# A nanobody against a Flavobacterium adenylate cyclase

A phenylalanine surrounded by aspartates marks this site on adenylate cyclase 2 from Flavobacterium, placing an oily ring on a negatively charged helix. Every structure and binding outcome below is a computer prediction, not a measurement.

Target sequence: MKYSSILQIDDDLDDCDFFKDALEGVSECTYMAIHNPLLVLGELRKLKYTPDLILLDINMPKMSGATLLQLLRKENSIKNIPVIIFSTSPYSEKEKTDLLNVLAYITKPNTFQELTLKIKQLLEI

Starting nanobody: QVQLVESGGGLVQTGGSLRLSCAASGRTSGLYSMGWFRQAPGKEREFVSSIRLIRGKTFYANSVKGRFTISRDNAKNTVYLQMNSLKAEDTAVYYCAASDRYKKGQITEEDYAYWGQGTQVTVSS

Here is the predicted structure of the unmutated complex.
């Protein structure tokens, strides 16, 4: 698999459960979710391992994903982890050109088959 | 197309138990959840219980919590509803339903694309 450890940063518990169901249905990839963006840096510093891919929602009430991405890119141990913007809204490229070095912008699928296919493509399986 | 077939309905005394089964056939690989709704005479169809097929997360209407248990056998594409401590108010036609989508918030019949024919449960004193 291209990625073996995914961190999803998303305040929506149902979106995280949906992704986790699809990921576990097709892979043995390790998964962690953090639902409060204010806690992300602290939780990452506690980990004995570093995720190799981050899925980041933009629209989070306590802190936007764009703000969090800027903070992540300042942390030496995690600033180079690939980030995918994974969101329900159609975020135009002009709104996202100010985001630091992201791998892709993916609109959350709303069917299980579409999400499963997207995960297989992402993991190259 | 997915076909759903219910079984296990019947007549039972108050305080008794019944086990309903729902077998799915056809293109079942895209299904995300399966569950049960019920409709008493003169009432709208209401949610009873559902289960997500990959990780087995379960959901229950408040009126059945602690008395009904939903489970699944993915190898047989079948879900079960164990109904214990049955009451007269549980009398209804019970419908199996399946979905290839997820929904945030309260589960409603609009979230389900596939339906069985229904099985009658009658609880008498």
């Amino acid at each position: 698999m291209k990625y073996s450890s995914i961190l999803q940063i998303d305040d929506d518990l149902d979106d995280c459960d949906f992704f986790k169901d699809a990921l576990e249905g097709v892979s043995e990839c390790t998964y962690m979710a953090i639902h409060n963006p204010l806690l992300v840096l602290g939780e990452l510093r506690k980990l004995k391992y570093t995720p190799d891919l981050i899925l980041l929602d933009i629209n989070m009430p306590k802190m936007s994903g764009a703000t969090l991405l800027q903070l992540l890119r300042k942390e030496n141990s995690i600033k180079n982890i690939p980030v995918i913007i994974f969101s329900t809204s159609p975020y135009s490229e002009k709104e996202k050109t100010d985001l630091l070095n992201v791998l892709a912008y993916i609109t959350k699928p709303n069917t299980f088959q579409e999400l499963t296919l997207k995960i297989k493509q992402l993991l190259e399986i | 197309q997915v076909q759903l077939v219910e079984s296990g309905g019947g007549l039972v005394q108050t305080g008794g138990s019944l086990r309903l089964s729902c077998a799915a056939s056809g293109r079942t690989s895209g299904l995300y959840s399966m569950g049960w709704f019920r409709q008493a005479p003169g009432k709208e169809r209401e949610f009873v219980s559902s289960i997500r097929l990959i990780r087995g997360k379960t959901f229950y209407a408040n009126s059945v919590k602690g008395r009904f248990t939903i489970s699944r056998d993915n190898a047989k594409n079948t879900v079960y509803l164990q109904m214990n401590s049955l009451k007269a108010e549980d009398t209804a036609v019970y419908y199996c339903a399946a979905s290839d989508r997820y929904k945030k918030g309260q589960i409603t019949e609009e979230d389900y694309a596939y339906w069985g024919q229904g099985t009658q449960v009658t609880v008498s004193s």

Residues are numbered sequentially along each chain, not by an antibody scheme. All substitutions are in the binder. Each trial modifies the baseline, the best design so far, and is compared with it.

## CDR1 and CDR2 at the acidic helix

Trial 1 substitutes G to F at position 30 and Y to E at position 32. G30 grazes the target's F112, while Y32 lies against its F18, D21 and F112 and hydrogen-bonds to D21. The variant is predicted to bind far more weakly. It has no reliable docked structure, and the substitutions cannot yet be judged separately.

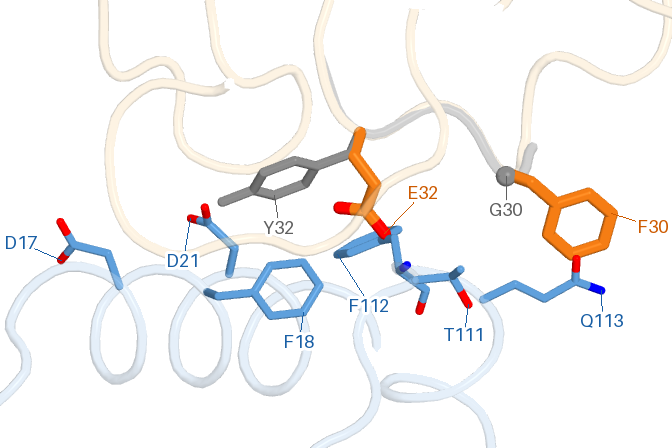
G to F at position 30 and Y to E at position 32, overlaid on the baseline pose near target F18, D21 and F112, with old side chains gray, new ones orange and target residues blue. In every panel, a dashed line is a polar contact in that particular model; only those that persist from model to model count as bonds in the text.

Trial 2 makes Y to E at position 32 alone, replacing that same tyrosine. The modelled interface deteriorates sharply, with no dependable pose. This substitution is therefore damaging by itself, probably because it removes a ring from between the target's phenylalanines and brings negative charge toward its D21.

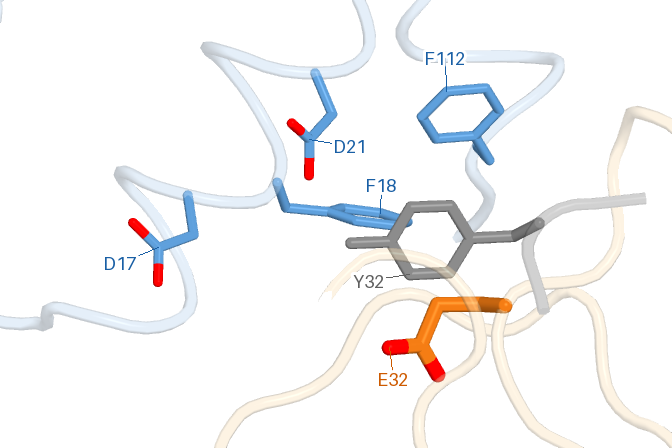
Y to E at position 32, with target D17, F18, D21 and F112.

Trial 3 changes R to Y at position 52, where arginine forms a salt bridge with the target's D17. It underperforms badly in silico, and its placement is uncertain. A neutral ring presumably cannot replace the charge pairing.

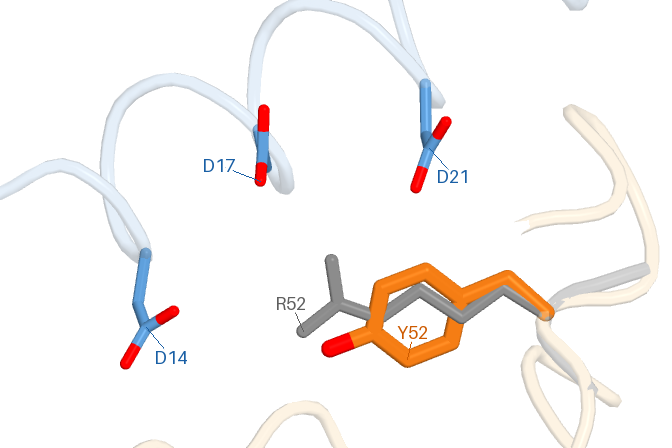
R to Y at position 52, overlaid on the baseline pose near target D14, D17 and D21.

## CDR3 and neighbouring contacts

Trial 4 pairs Y to F at position 32 with Y to D at position 102. Y32 bonds to the target's D21, while Y102 rests against its D14 and F18 and hydrogen-bonds to D15. Predicted binding is far worse, with no trustworthy pose. An added aspartate may be repelled here, though the lost hydroxyl at position 32 could also contribute.

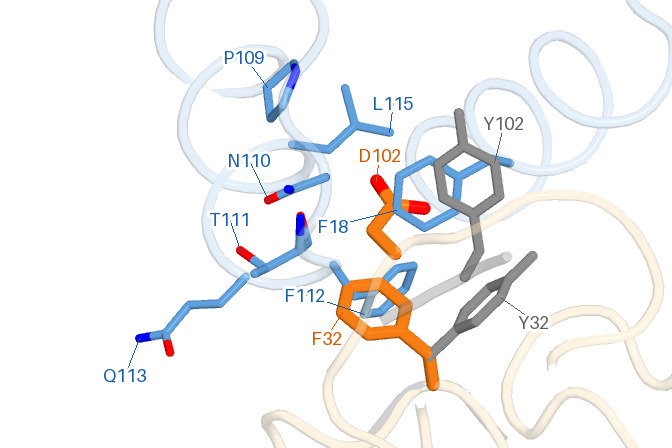
Y to F at position 32 and Y to D at position 102, overlaid on the baseline pose near target F18, N110 and F112.

Trial 5 introduces R to N at position 101 and K to N at position 104. R101 hydrogen-bonds to the target's N110 and touches T111, and K104 forms salt bridges with its D12 and D15. The variant is predicted to bind more weakly and does not dock convincingly. Losing positive charge beside an acidic surface is a plausible cause.

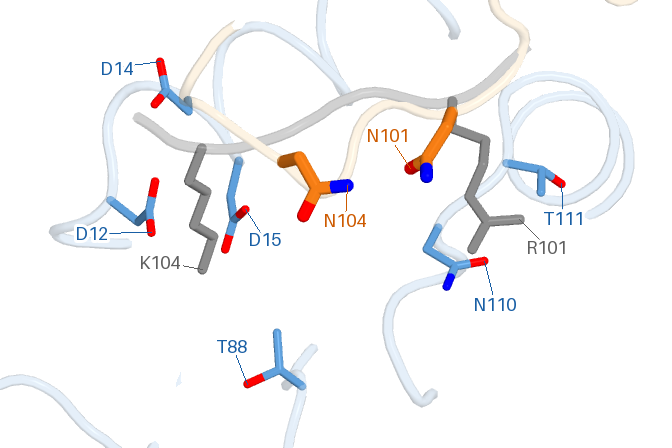
R to N at position 101 and K to N at position 104, overlaid on the baseline pose near target D12, D15, N110 and T111.

## The CDR1 edge and the adjoining loops

Trial 6 changes G to L at position 30, where glycine only brushes the target's F112. The variant outperforms in silico and becomes the baseline. Leucine settles against the target's Q113, probably adding contact surface that glycine cannot supply.

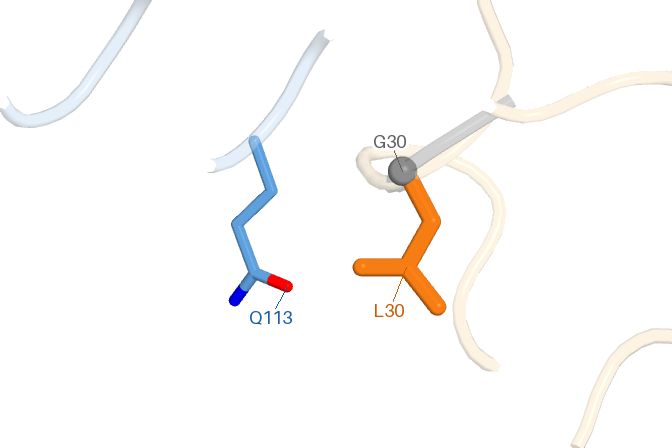
G to L at position 30, with target Q113.

Trial 7 combines L to F at position 30, which touches the target's Q113, with Y to F at position 32, which bonds to its D21. The modelled interface deteriorates. F30 reaches the target's L117 as well as Q113, and F32 keeps its neighbours but loses the hydrogen bond. That loss may matter, although contacts also shift at binder positions 52, 54 and 102.

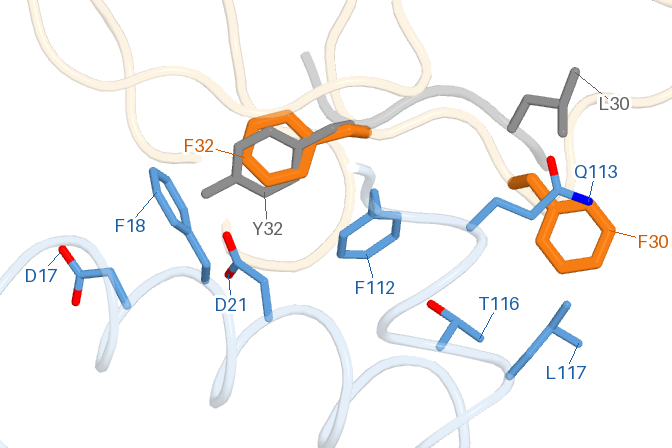
L to F at position 30 and Y to F at position 32, with target F18, D21, F112, Q113 and L117.

Trial 8 makes L to S at position 30 and R to P at position 101, residues that meet the target's Q113 and T111 respectively. It is predicted to bind much worse. Serine still reaches Q113, proline hardly meets the target, and the binder's I54 loses the target's G25. These modest changes do not explain so large a drop, but proline may strain CDR3.

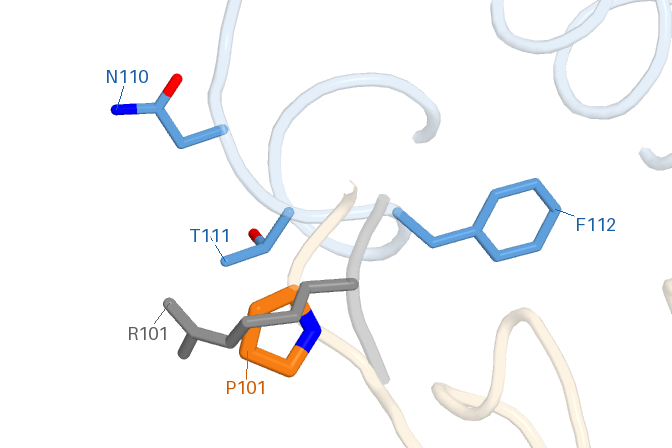
R to P at position 101, with target N110, T111 and F112.

Trial 9 substitutes R to Q at position 52, the salt-bridge partner of the target's D17. The variant underperforms heavily in silico and lacks a credible pose. With tyrosine faring similarly, this position seems to need charge rather than just hydrogen-bonding ability.

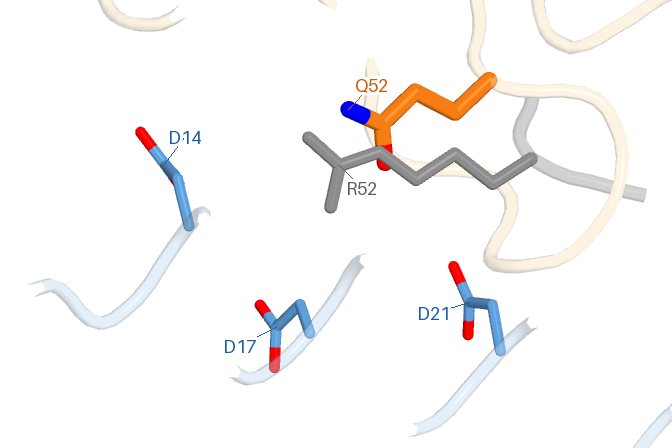
R to Q at position 52, with target D14, D17 and D21.

Trial 10 tries L to I at position 30 and R to Q at position 101, again opposite the target's Q113 and T111. Predicted binding is essentially unchanged, so the baseline stays. Isoleucine keeps the Q113 contact, glutamine skims the target, and the binder's Y102 gains a hydrogen bond to the target's D14 backbone. The arginine appears dispensable in this combination.

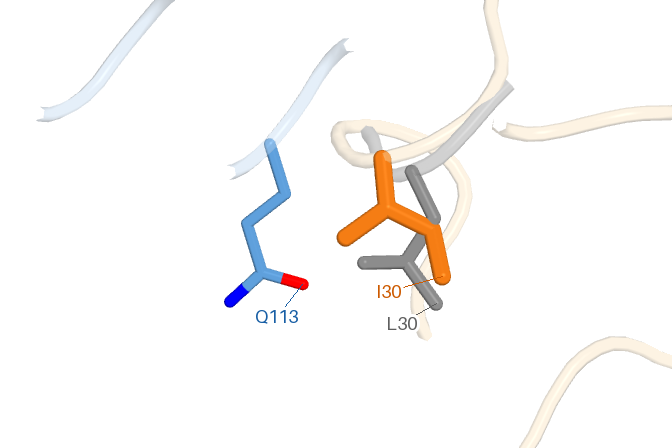
L to I at position 30, with target Q113.

Trial 11 applies L to G at position 30 and K to S at position 104. Leucine touches the target's Q113, and lysine pairs with its D12 and D15. The modelled interface deteriorates severely, leaving no reliable pose. The starting design docks with G30 and differs from this variant only at position 104, which points to the lost lysine.

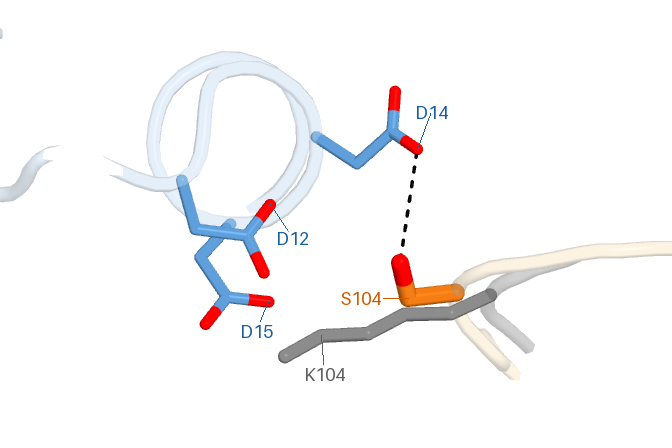
K to S at position 104, with target D12, D14 and D15.

Trial 12 makes L to S at position 31 and D to E at position 100. L31 grazes the target's F112, and D100 hydrogen-bonds to it backbone to backbone. The variant is predicted to bind more weakly. Both contacts persist, so they leave the decline unexplained.

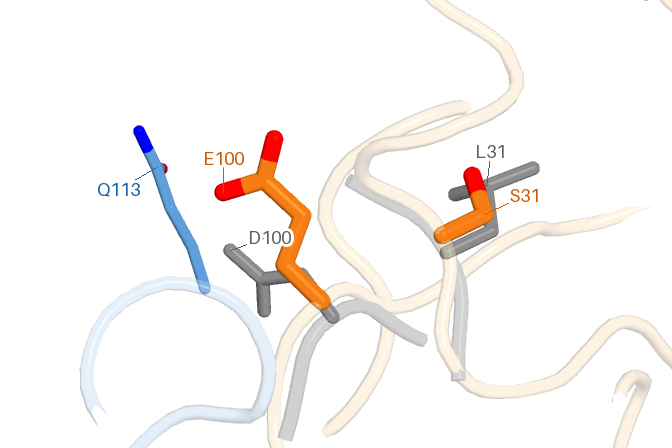
L to S at position 31 and D to E at position 100, with target Q113.

Trial 13 pairs L to G at position 30, beside the target's Q113, with A to L at position 113, a CDR3 residue without steady target contact. It underperforms in silico. The new leucine also makes no lasting contact, and glycine gives up Q113. Although the binder's Y102 gains a hydrogen bond to the target's D14 backbone, undoing trial 6 probably accounts for the decline.

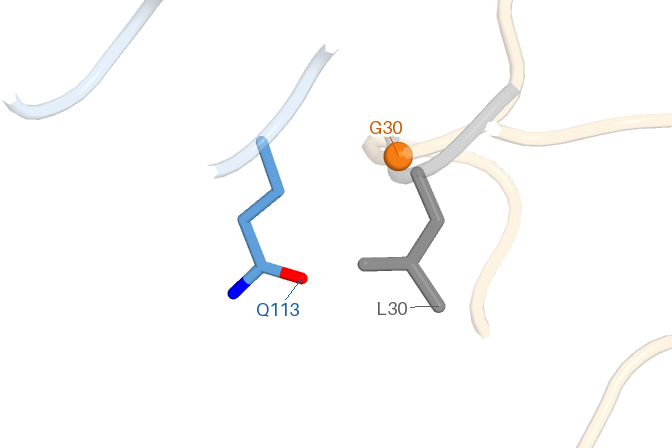
L to G at position 30, with target Q113.

## Around the target's F18 and D21

Trial 14 changes Y to R at position 32, which nestles against the target's F18, D21 and F112. Predicted binding is far weaker, and no convincing pose emerges. Either charge is now disfavoured here, suggesting that aromatic packing matters more than attraction to D21.

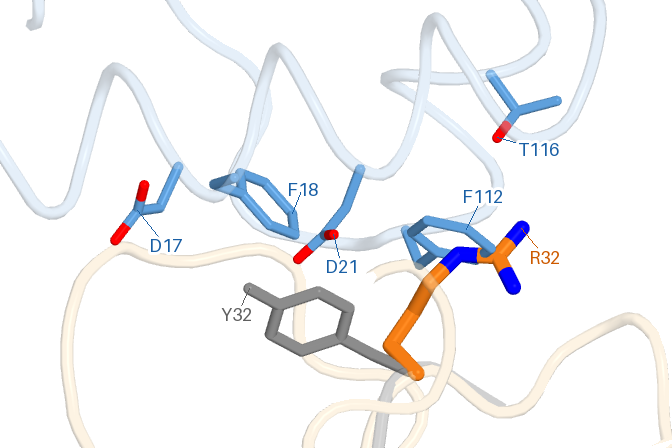
Y to R at position 32, overlaid on the baseline pose near target F18, D21 and F112.

Trial 15 substitutes R to I at position 55. Arginine forms salt bridges with the target's D17 and D21, bonds to the D17 backbone, and touches E24 and the like-charged K20. The variant is predicted to bind far worse, with no settled placement. Isoleucine probably leaves the aspartates short of a polar partner.

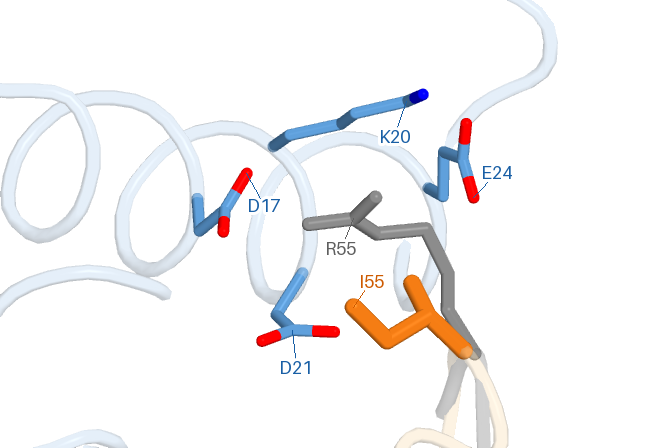
R to I at position 55, with target D17, K20, D21 and E24.

Trial 16 combines R to Q at position 55, replacing that same arginine, with Y to L at position 102. Y102 lies against the target's D14, D15 and F18 and hydrogen-bonds to D15 and the N110 backbone. The modelled interface improves, and this variant becomes the baseline.

Q55 touches the target's D17 and hydrogen-bonds to D21, without placing positive charge near K20. L102 keeps the backbone bond and fits among the target's F18, N110, T111, F112 and L115, a partly hydrophobic pocket that plausibly suits leucine. The binder's R52 and K57 now pair with the target's D14. Neither substitution is tested alone, so the gain belongs to the pair.

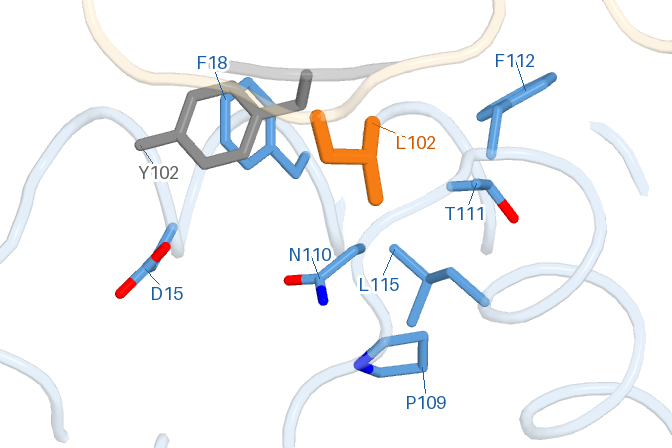
Y to L at position 102, with target F18, N110, T111, F112 and L115.

Trial 17 makes I to W at position 54 and R to G at position 101. I54 contacts the target's D21 and F112, while R101 only skims its N110 and T111. The variant is predicted to bind more weakly. Tryptophan adds contact with the target's G25, but the binder's D100 loses the target's T111, and its G105 loses a hydrogen bond to D14. Extra bulk or a looser CDR3 could be responsible.

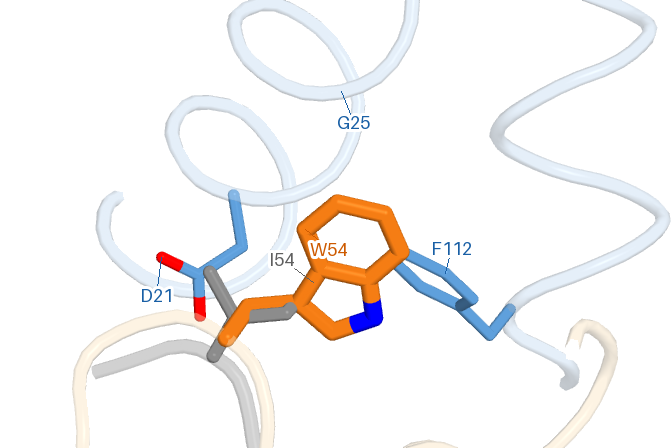
I to W at position 54, with target D21, G25 and F112.

## What this target wants from a binder

The best design comes from trial 16 and carries L30, Q55 and L102. Its modelled interface is confident, and it is predicted to bind far more tightly than the starting nanobody.

Final sequence: QVQLVESGGGLVQTGGSLRLSCAASGRTSLLYSMGWFRQAPGKEREFVSSIRLIQGKTFYANSVKGRFTISRDNAKNTVYLQMNSLKAEDTAVYYCAASDRLKKGQITEEDYAYWGQGTQVTVSS

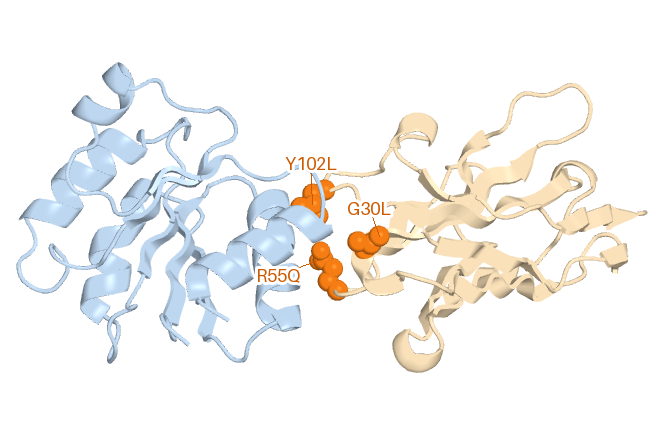
The final complex, with the target pale blue, the binder pale orange and side chains that differ from the start shown as orange spheres.

The predictions favor a hydrophobic centre with polar and positive residues around it. At the centre, the binder's Y32 covers the target's F18 and F112 while bonding to D21, with I54 alongside. Leucine at position 102, paired with glutamine at position 55, is preferred to the original residues. At the edge, position 30 favors an aliphatic side chain such as leucine against the target's Q113.

The binder's R52 and K104 appear to need their positive charge, facing the target's D14 and D12 in the final model. K57 also pairs with D14, though it is never varied. The binder's backbone at positions 100 and 102 bonds to the target's F112 and N110.

The predictions argue against a charged residue at position 32, a neutral one at 52 or 104, and a purely hydrophobic one at 55. Aspartate at 102 and proline at 101 are also suspect, although each appears only alongside another substitution.